Engineer: The target is a deazaflavin-dependent oxidoreductase of the nitroreductase family, from Actinomycetes. Its site spans helices, strands and loops, and the binder is a nanobody.

Target sequence: MSFHKIPNGTRGGRPMPSNPLTHLMMRGMQRLHRWQGDRFQGMDLLYLTTIGAQSGQERHVTISRVADGDGWLVAASYAGAVKNPAWYNNVAAHPDRVWVEFGGEKFRVNVEQLEGEARERAWQKMGTAVPRYFGYEQKTDRTIPVLRLTRATQ

Starting nanobody: EVQLVESGGGVVQPGGSLRLSCAASGFTFSYYFMYWYRQAAGIERELIASIGPFGITAYVDSVKGRFTISRDNSENTMYLQMNSLRAEDTGLYYCASAEPDPGGLNEGGTLYWGQGTLVTVSS

The two are predicted to dock like this:
């Protein structure tokens, strides 16, 4: 199965440098978000586990989810940065090894990268639910990847 | 317009203490992750302490046990209490904040920076 990786842009913000300290802080924040019903600032959250594209190790990120039928929409917005976030690159490298957790349950997901008209409909739905996404679109010429996640049957 | 203004830097002897402040405006302070960075001469700016919206903190090993980051959301201010200061702590100290990003809360894209406040530890 091939995964078509969307390229980085030429215009956008500079990403915050990766740092082990921020990863530790965010793991602690993940526990707190779970206490509060997997929500943060009006956003529904999920906790994504990916496989590092270079390291092969598990990587964890907390992201907003938008319900879409039997699945969920997520976007690799990276706050309108010029580059794709690391978790997107990990998914592109290992698209069959992606897990989500929320509501006290962890499970593997199938990953579909939305393109064309399907992507545009999903983007509008996401931006309506989480208006910050539309602002990020204005900051960058990068096509922000939109993924649809569905529970995988083992 | 996001503004971060550091204060409290100065000259102190080894073993002394300083308390830095970062006054924030232009955003909803209680929603943002806040950071202290420092930059010694000839070295890249390094993250030394962080505090999340709900008060969870993290520190690099070199300052753990000596520095305490805190925030007062009612005053839109973050603090760094620095105790047992050493010569190697000399440098510019920067307040920084990260906009929450729904596409990766722990992979935020853009930092906002203050101007820096100078801390000199000399005998």
């Amino acid at each position: 199965m091939s995964f078509h990786k969307i390229p980085n842009g030429t215009r956008g913000g500079r990403p915050m440098p990766s740092n082990p300290l921020t990863h530790l802080m965010m793991r602690g924040m993940q526990r707190l978000h779970r206490w509060q019903g997997d929500r943060f600032q009006g956003m529904d959250l999920l906790y994504l586990t990916t496989i590092g594209a270079q390291s092969g190790q598990e990587r964890h990120v907390t992201i907003s989810r938008v319900a879409d039928g039997d699945g969920w929409l997520v976007a690799a917005s990276y706050a309108g940065a010029v580059k794709n976030p690391a978790w997107y690159n990990n998914v592109a490298a290992h698209p069959d090894r992606v897990w989500v957790e929320f509501g006290g349950e962890k499970f593997r997901v199938n990953v579909e990268q939305l393109e064309g008209e399907a992507r545009e409909r999903a983007w509008q739905k996401m931006g309506t639910a989480v208006p910050r996404y539309f602002g990020y679109e204005q900051k960058t010429d990068r096509t922000i990847p939109v993924l649809r996640l569905t529970r995988a049957t083992q | 317009e996001v503004q971060l203004v550091e204060s409290g830097g100065g000259v102190v002897q080894p073993g002394g203490s300083l308390r830095l402040s970062c006054a924030a405006s232009g955003f909803t302070f209680s929603y943002y992750f806040m950071y202290w960075y420092r930059q010694a001469a000839g070295i890249e700016r390094e993250l030394i302490a962080s505090i999340g919206p709900f008060g969870i903190t993290a520190y690099v090993d070199s300052v753990k046990g000596r520095f305490t980051i805190s925030r007062d959301n009612s005053e839109n201010t973050m603090y760094l209490q620095m105790n047992s200061l050493r010569a190697e702590d000399t440098g510019l100290y920067y307040c920084a904040s990260a906009e929450p990003d729904p596409g990766g809360l722990n992979e935020g894209g853009t930092l906002y920076w203050g101007q820096g406040t100078l801390v000199t530890v000399s005998s």

Analyst: Every structure here is a computed model of the complex, and every binding outcome is a prediction. Numbering runs sequentially along each chain, with no antibody scheme. Each round mutates the working design, the best one so far, and is compared with it.

Engineer: In the nanobody's CDR3 loop, G109 makes a backbone-to-backbone hydrogen bond with target M16. G109M: keep or toss, binding-wise?

Analyst: Either. Predicted binding is about the same, so glycine stays. Methionine preserves that bond and rests against target M16 and T22, but the added contact apparently counts for little.

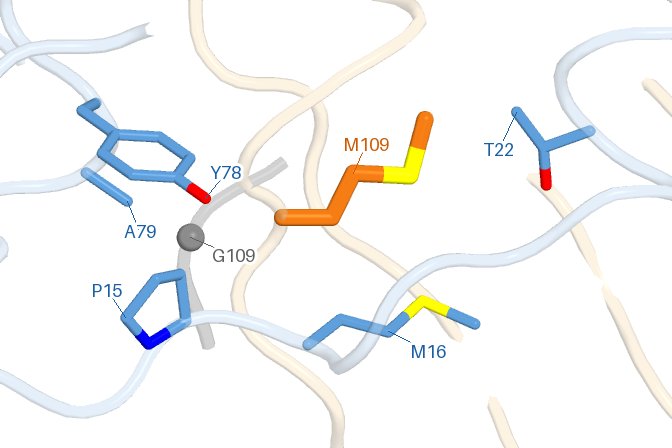
G109M near target M16 and T22, with the old side chain gray, the new one orange and target residues blue. Dashes in these pictures mark polar contacts in a single prediction; the text goes by what most predictions agree on, which may be fewer bonds.

Engineer: Binder N106 lies against target M26 and V61 and hydrogen-bonds to the backbone of H60 and T62, while binder G109 bonds to target M16. Assess whether N106M/G109D damages binding.

Analyst: It does; predicted binding suffers badly, and no reliable pose emerges. Methionine cannot replace the asparagine amide's hydrogen bonds, a plausible cause, though the new aspartate may contribute.

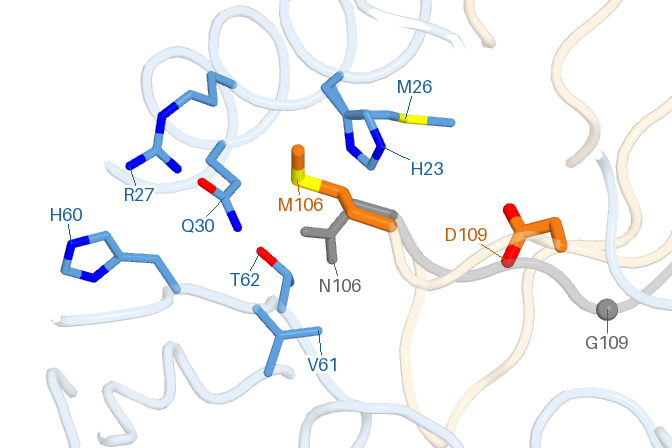
N106M/G109D, with target M26, H60, V61 and T62.

Engineer: Returning to G109 and its bond with target M16, is binding enhanced by G109Q alone?

Analyst: No, it is essentially unaltered in the model. Glutamine keeps the bond, as methionine does, probably because it needs only backbone atoms.

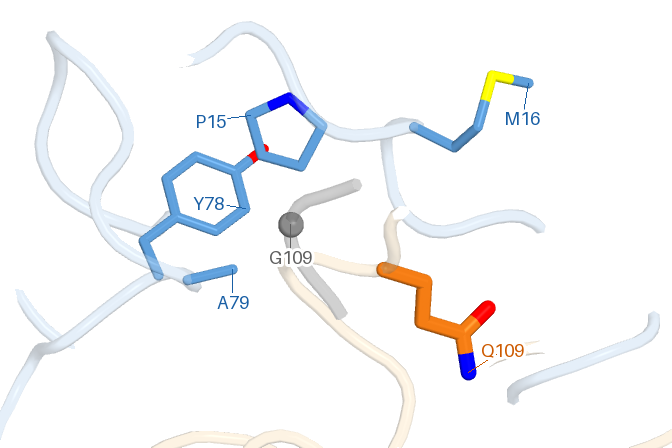
G109Q beside target P15, M16, Y78 and A79.

Engineer: Y59 in CDR2 grazes target L21, and the backbone of G103 in CDR3 hydrogen-bonds to target S77 and W87. Y59W/G103F: keep or toss?

Analyst: Toss; predicted binding worsens sharply, with no trustworthy placement. Glycine lets a backbone approach closely, so a phenyl ring may not fit there, but the tryptophan's effect cannot be separated.

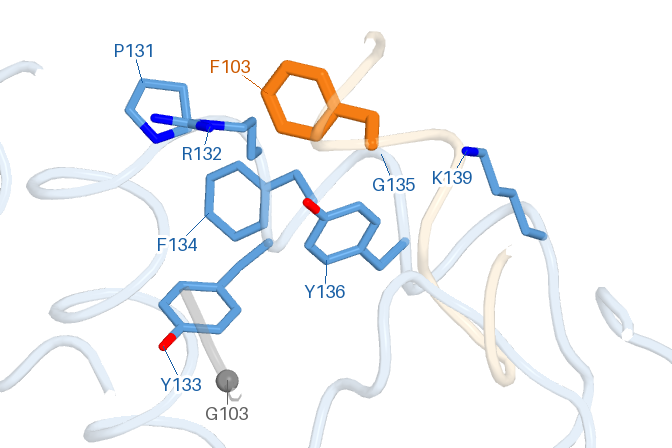
G103F laid onto the working design's pose, with target R132, Y133 and Y136.

Engineer: In CDR3, D101 hydrogen-bonds to target S77 and to the backbone of Y78 and A79, also packing against those two. Binder G104 only brushes target V61, T62 and I63. Does D101M/G104N damage binding?

Analyst: It does, severely, in the prediction, and the pose is uncertain. Methionine removes a carboxylate well suited to hydroxyl and backbone NH groups, while replacing glycine may strain the loop.

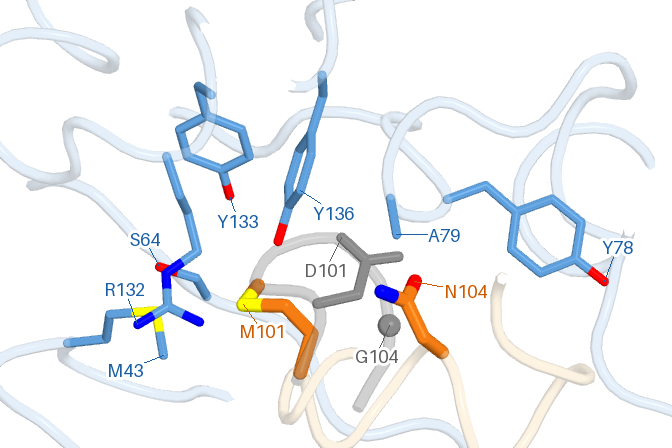
D101M/G104N, with target S64, Y78, A79 and Y136.

Engineer: Binder N106 bonds to the target strand at H60 and T62, and G108 in CDR3 skims target M16 and Y78. Is binding enhanced by N106T/G108E?

Analyst: No, it is predicted to be greatly diminished, without a dependable pose. Threonine is polar but may be too short to reach the strand. Glutamate's added bulk and charge could also be responsible.

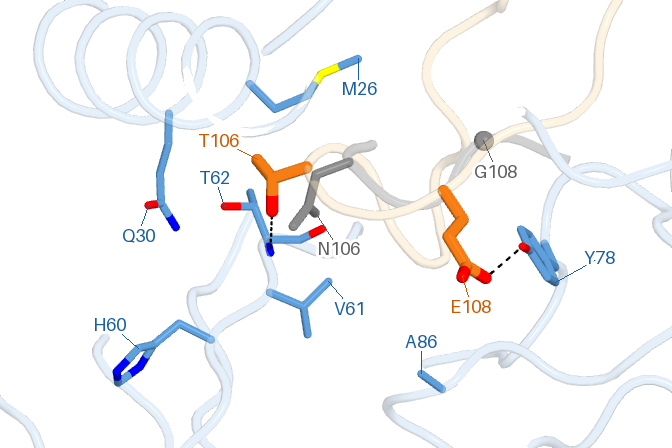
N106T/G108E, with target H60, V61, T62 and Y78.

Engineer: L105 in CDR3 nestles against target F40, L45 and T62 and pairs its backbone with that of T62. Binder G108 has just those faint contacts. L105H/G108Y: keep or toss?

Analyst: Toss; modelled binding is far worse, and the nanobody cannot be placed with confidence. Polar histidine may suit that greasy patch poorly, or tyrosine may crowd the loop.

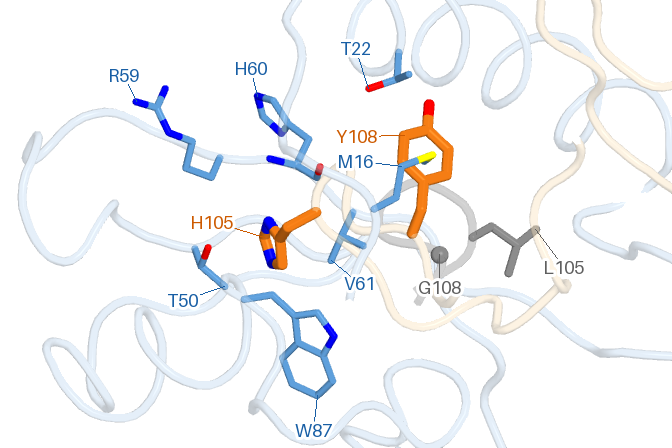
L105H/G108Y laid onto the working design's pose, with target M16, H60, V61 and W87.

Engineer: P100 in CDR3 touches target F40, and its backbone hydrogen-bonds to target R132 and Y136. Assess whether P100M damages binding.

Analyst: It doesn't; predicted binding is stable. Methionine retains those interactions, suggesting that the proline ring is dispensable. With no gain, proline stays.

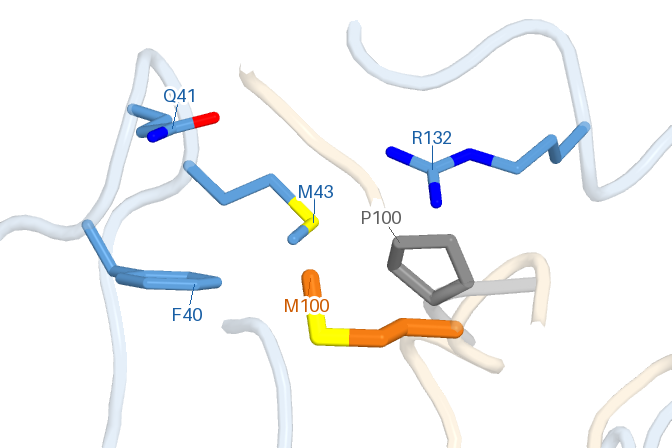
P100M near target F40, Q41, M43 and R132.

Engineer: I56 in CDR2 sits on a target helix at G28, M29 and L32. Is binding enhanced by I56Y?

Analyst: No, the prediction is essentially unaltered. Tyrosine keeps target G28 and M29 and trades L32 for M25, apparently an even exchange, so it isn't adopted.

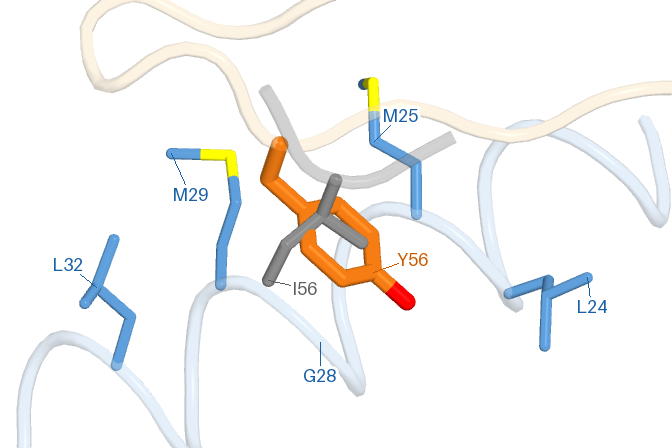
I56Y beside target M25, G28, M29 and L32.

Engineer: G52 in CDR2 hardly reaches target M25 and M29, while binder G103 bonds to target S77 and W87. G52K/G103V: keep or toss?

Analyst: Toss; expected binding falls steeply, leaving no credible pose. Branched valine may obstruct the close approach at 103, as suspected for phenylalanine, though a charged lysine beside the methionines could also hurt.

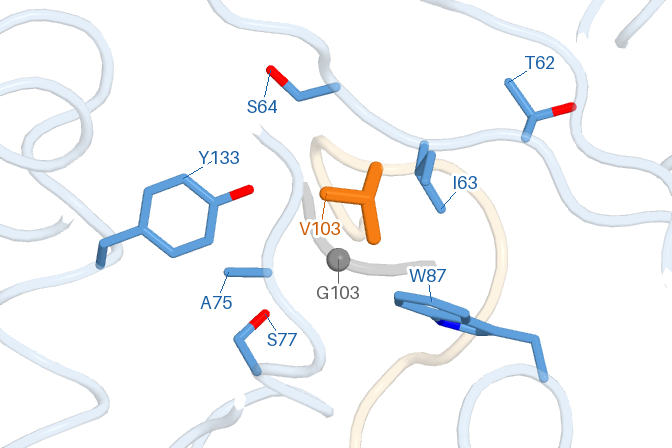
G103V laid onto the working design's pose, with target S64, A75, S77 and W87.

Engineer: Y31 in CDR1 leans on target Q41 and bonds to it through its own backbone. Binder P100 engages target F40, R132 and Y136. Assess whether Y31T/P100D damages binding.

Analyst: It does; computed binding suffers heavily, and the contacts cannot be trusted. Since methionine is tolerated at 100, losing proline alone seems an unlikely cause. A charge beside target F40, or the missing tyrosine, could explain it.

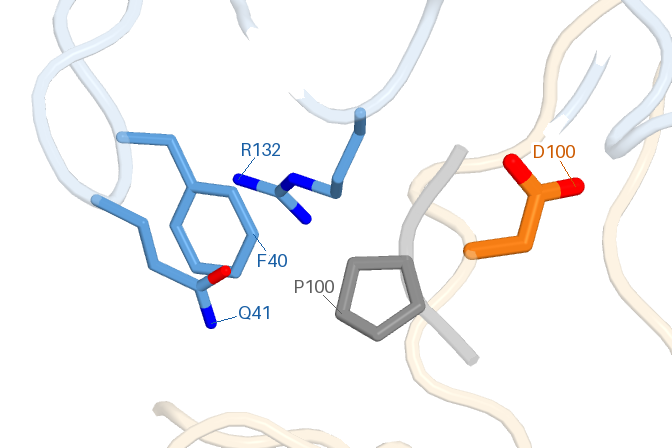
P100D laid onto the working design's pose, with target F40, Q41 and R132.

Engineer: Binder D101 bonds to the target loop from S77 to A79, and binder G104 lightly meets the strand around target T62. Is binding enhanced by D101E/G104F?

Analyst: No, it is much diminished in the model, with no convincing pose. Keeping the negative charge is not enough in this pair. Glutamate's extra length may misalign the hydrogen bonds, or phenylalanine may lack room.

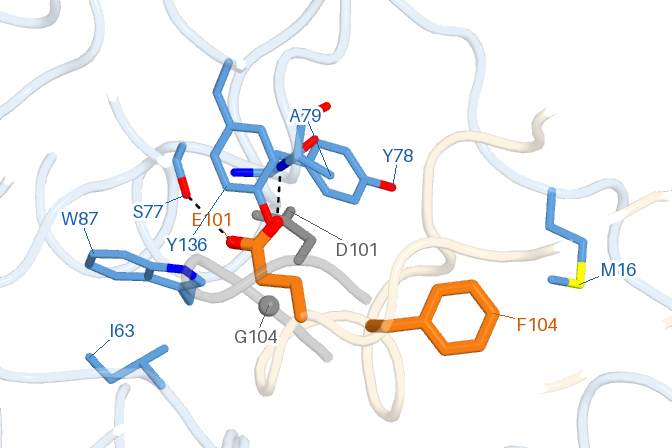
D101E/G104F, with target I63, S77, Y78 and A79.

Engineer: F54 in CDR2 contacts target L32, Q36 and F40, while T110 in CDR3 just grazes target G13, R14 and A79. F54V/T110I: keep or toss?

Analyst: Keep; predicted binding improves, and this replaces the starting sequence as the working design. Valine retains only target L32, but isoleucine fits against target G13, R14, P15, A79 and A81. Binder E99 also gains a hydrogen bond to target Y136. Fuller packing against the target loops may outweigh what the phenyl ring provides, although neither mutation is tested alone.

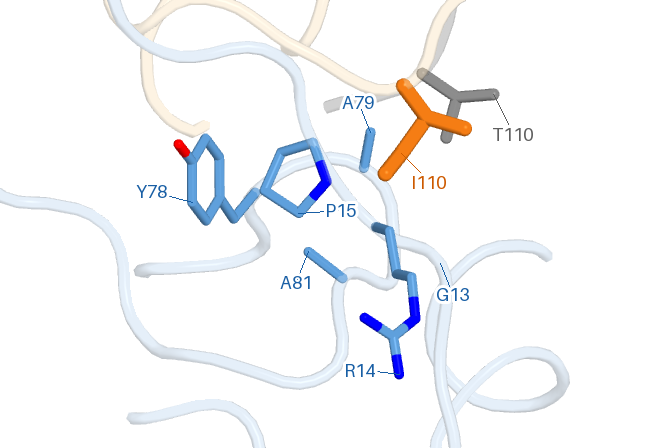
T110I among target G13, R14, P15, A79 and A81.

Engineer: A58 in CDR2 now touches target L21, L24 and M25. P102 in CDR3 sits among target M43, V130, R132, Y133 and Y136, with a backbone bond to S64. Does A58H/P102R damage binding?

Analyst: It does; predicted binding suffers greatly, with no reliable pose. A long, charged arginine probably fits poorly in proline's largely hydrophobic pocket, next to target R132. Histidine may also be unwelcome against the leucines.

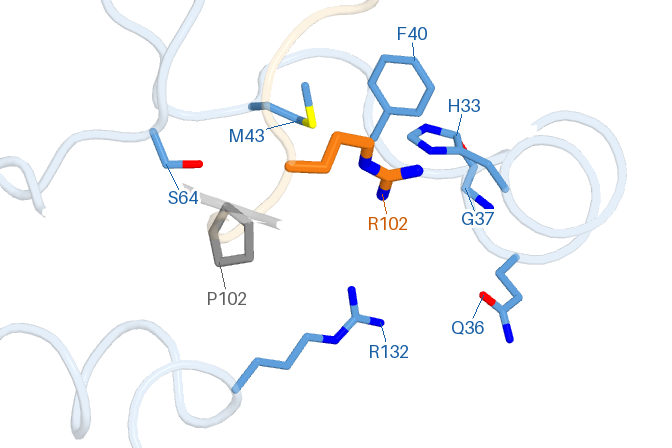
P102R, with target F40, M43, S64 and R132.

Engineer: In the working design, G52 scarcely meets target M25, and I56 rests on target G28 and M29. Is binding enhanced by G52S/I56L?

Analyst: Yes, it is predicted to be enhanced, and both mutations carry forward. Serine reaches target M25 and M29, while leucine covers G28, M29 and L32. Elsewhere, binder Y112 gains a hydrogen bond to target K139, and binder A58 loses target L24 and M25. The pair may fit the helix more snugly, but the credit cannot be divided.

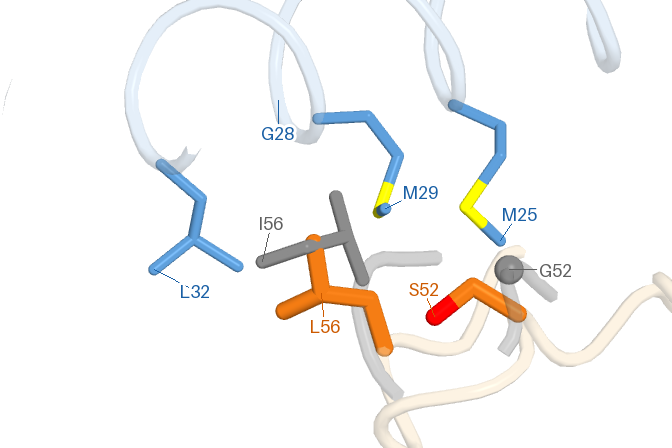
G52S/I56L beside target M25, G28, M29 and L32.

Engineer: That leaves binder A58 against target L21 alone. A58V: keep or toss?

Analyst: Keep; modelled binding improves. Valine contacts target L21, L24 and M25, so a slightly larger nonpolar side chain probably fills a gap over this hydrophobic helix face. Here the gain belongs to a single mutation.

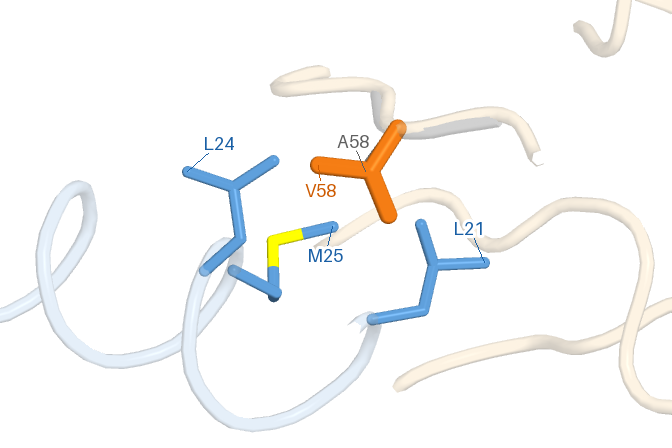
A58V beside target L21, L24 and M25.

Engineer: Which design is best overall?

Analyst: The one carrying G52S/F54V/I56L/A58V/T110I. It is predicted to bind far better than the start, with a confidently modelled interface.

Its sequence: EVQLVESGGGVVQPGGSLRLSCAASGFTFSYYFMYWYRQAAGIERELIASISPVGLTVYVDSVKGRFTISRDNSENTMYLQMNSLRAEDTGLYYCASAEPDPGGLNEGGILYWGQGTLVTVSS

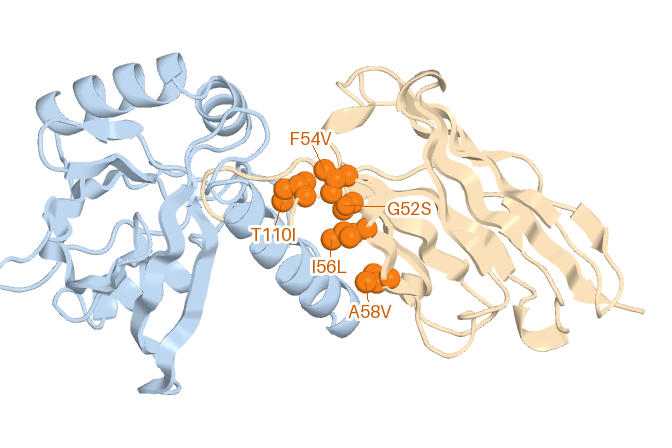
The whole final complex, with the target pale blue, the binder pale orange and side chains that differ from the start as orange spheres.

Engineer: What does this target want from a binder?

Analyst: The predictions favor preserving the center of CDR3. That means aspartate at 101 for the target loop from S77 to A79, proline at 102 for the pocket by target Y133, and glycines at 103, 104 and 108. It also means leucine at 105 against target F40 and L45, and asparagine at 106 for the backbone of target H60 and T62. Every variant altering these fares far worse, though always with two mutations, so each individual requirement is an inference.

Around that core, they favor modest, mostly aliphatic side chains. Serine at 52, valines at 54 and 58 and leucine at 56 line the target's helical surface from L21 to M29, while isoleucine at 110 lies by target P15 and A79. Only valine at 58 shows its benefit in isolation. Methionine at 100, methionine or glutamine at 109 and tyrosine at 56 bring no predicted gain. The changes to avoid are adding bulk at the core glycines, putting charge into hydrophobic contacts, and altering the reach of the hydrogen-bonding side chains at 101 and 106.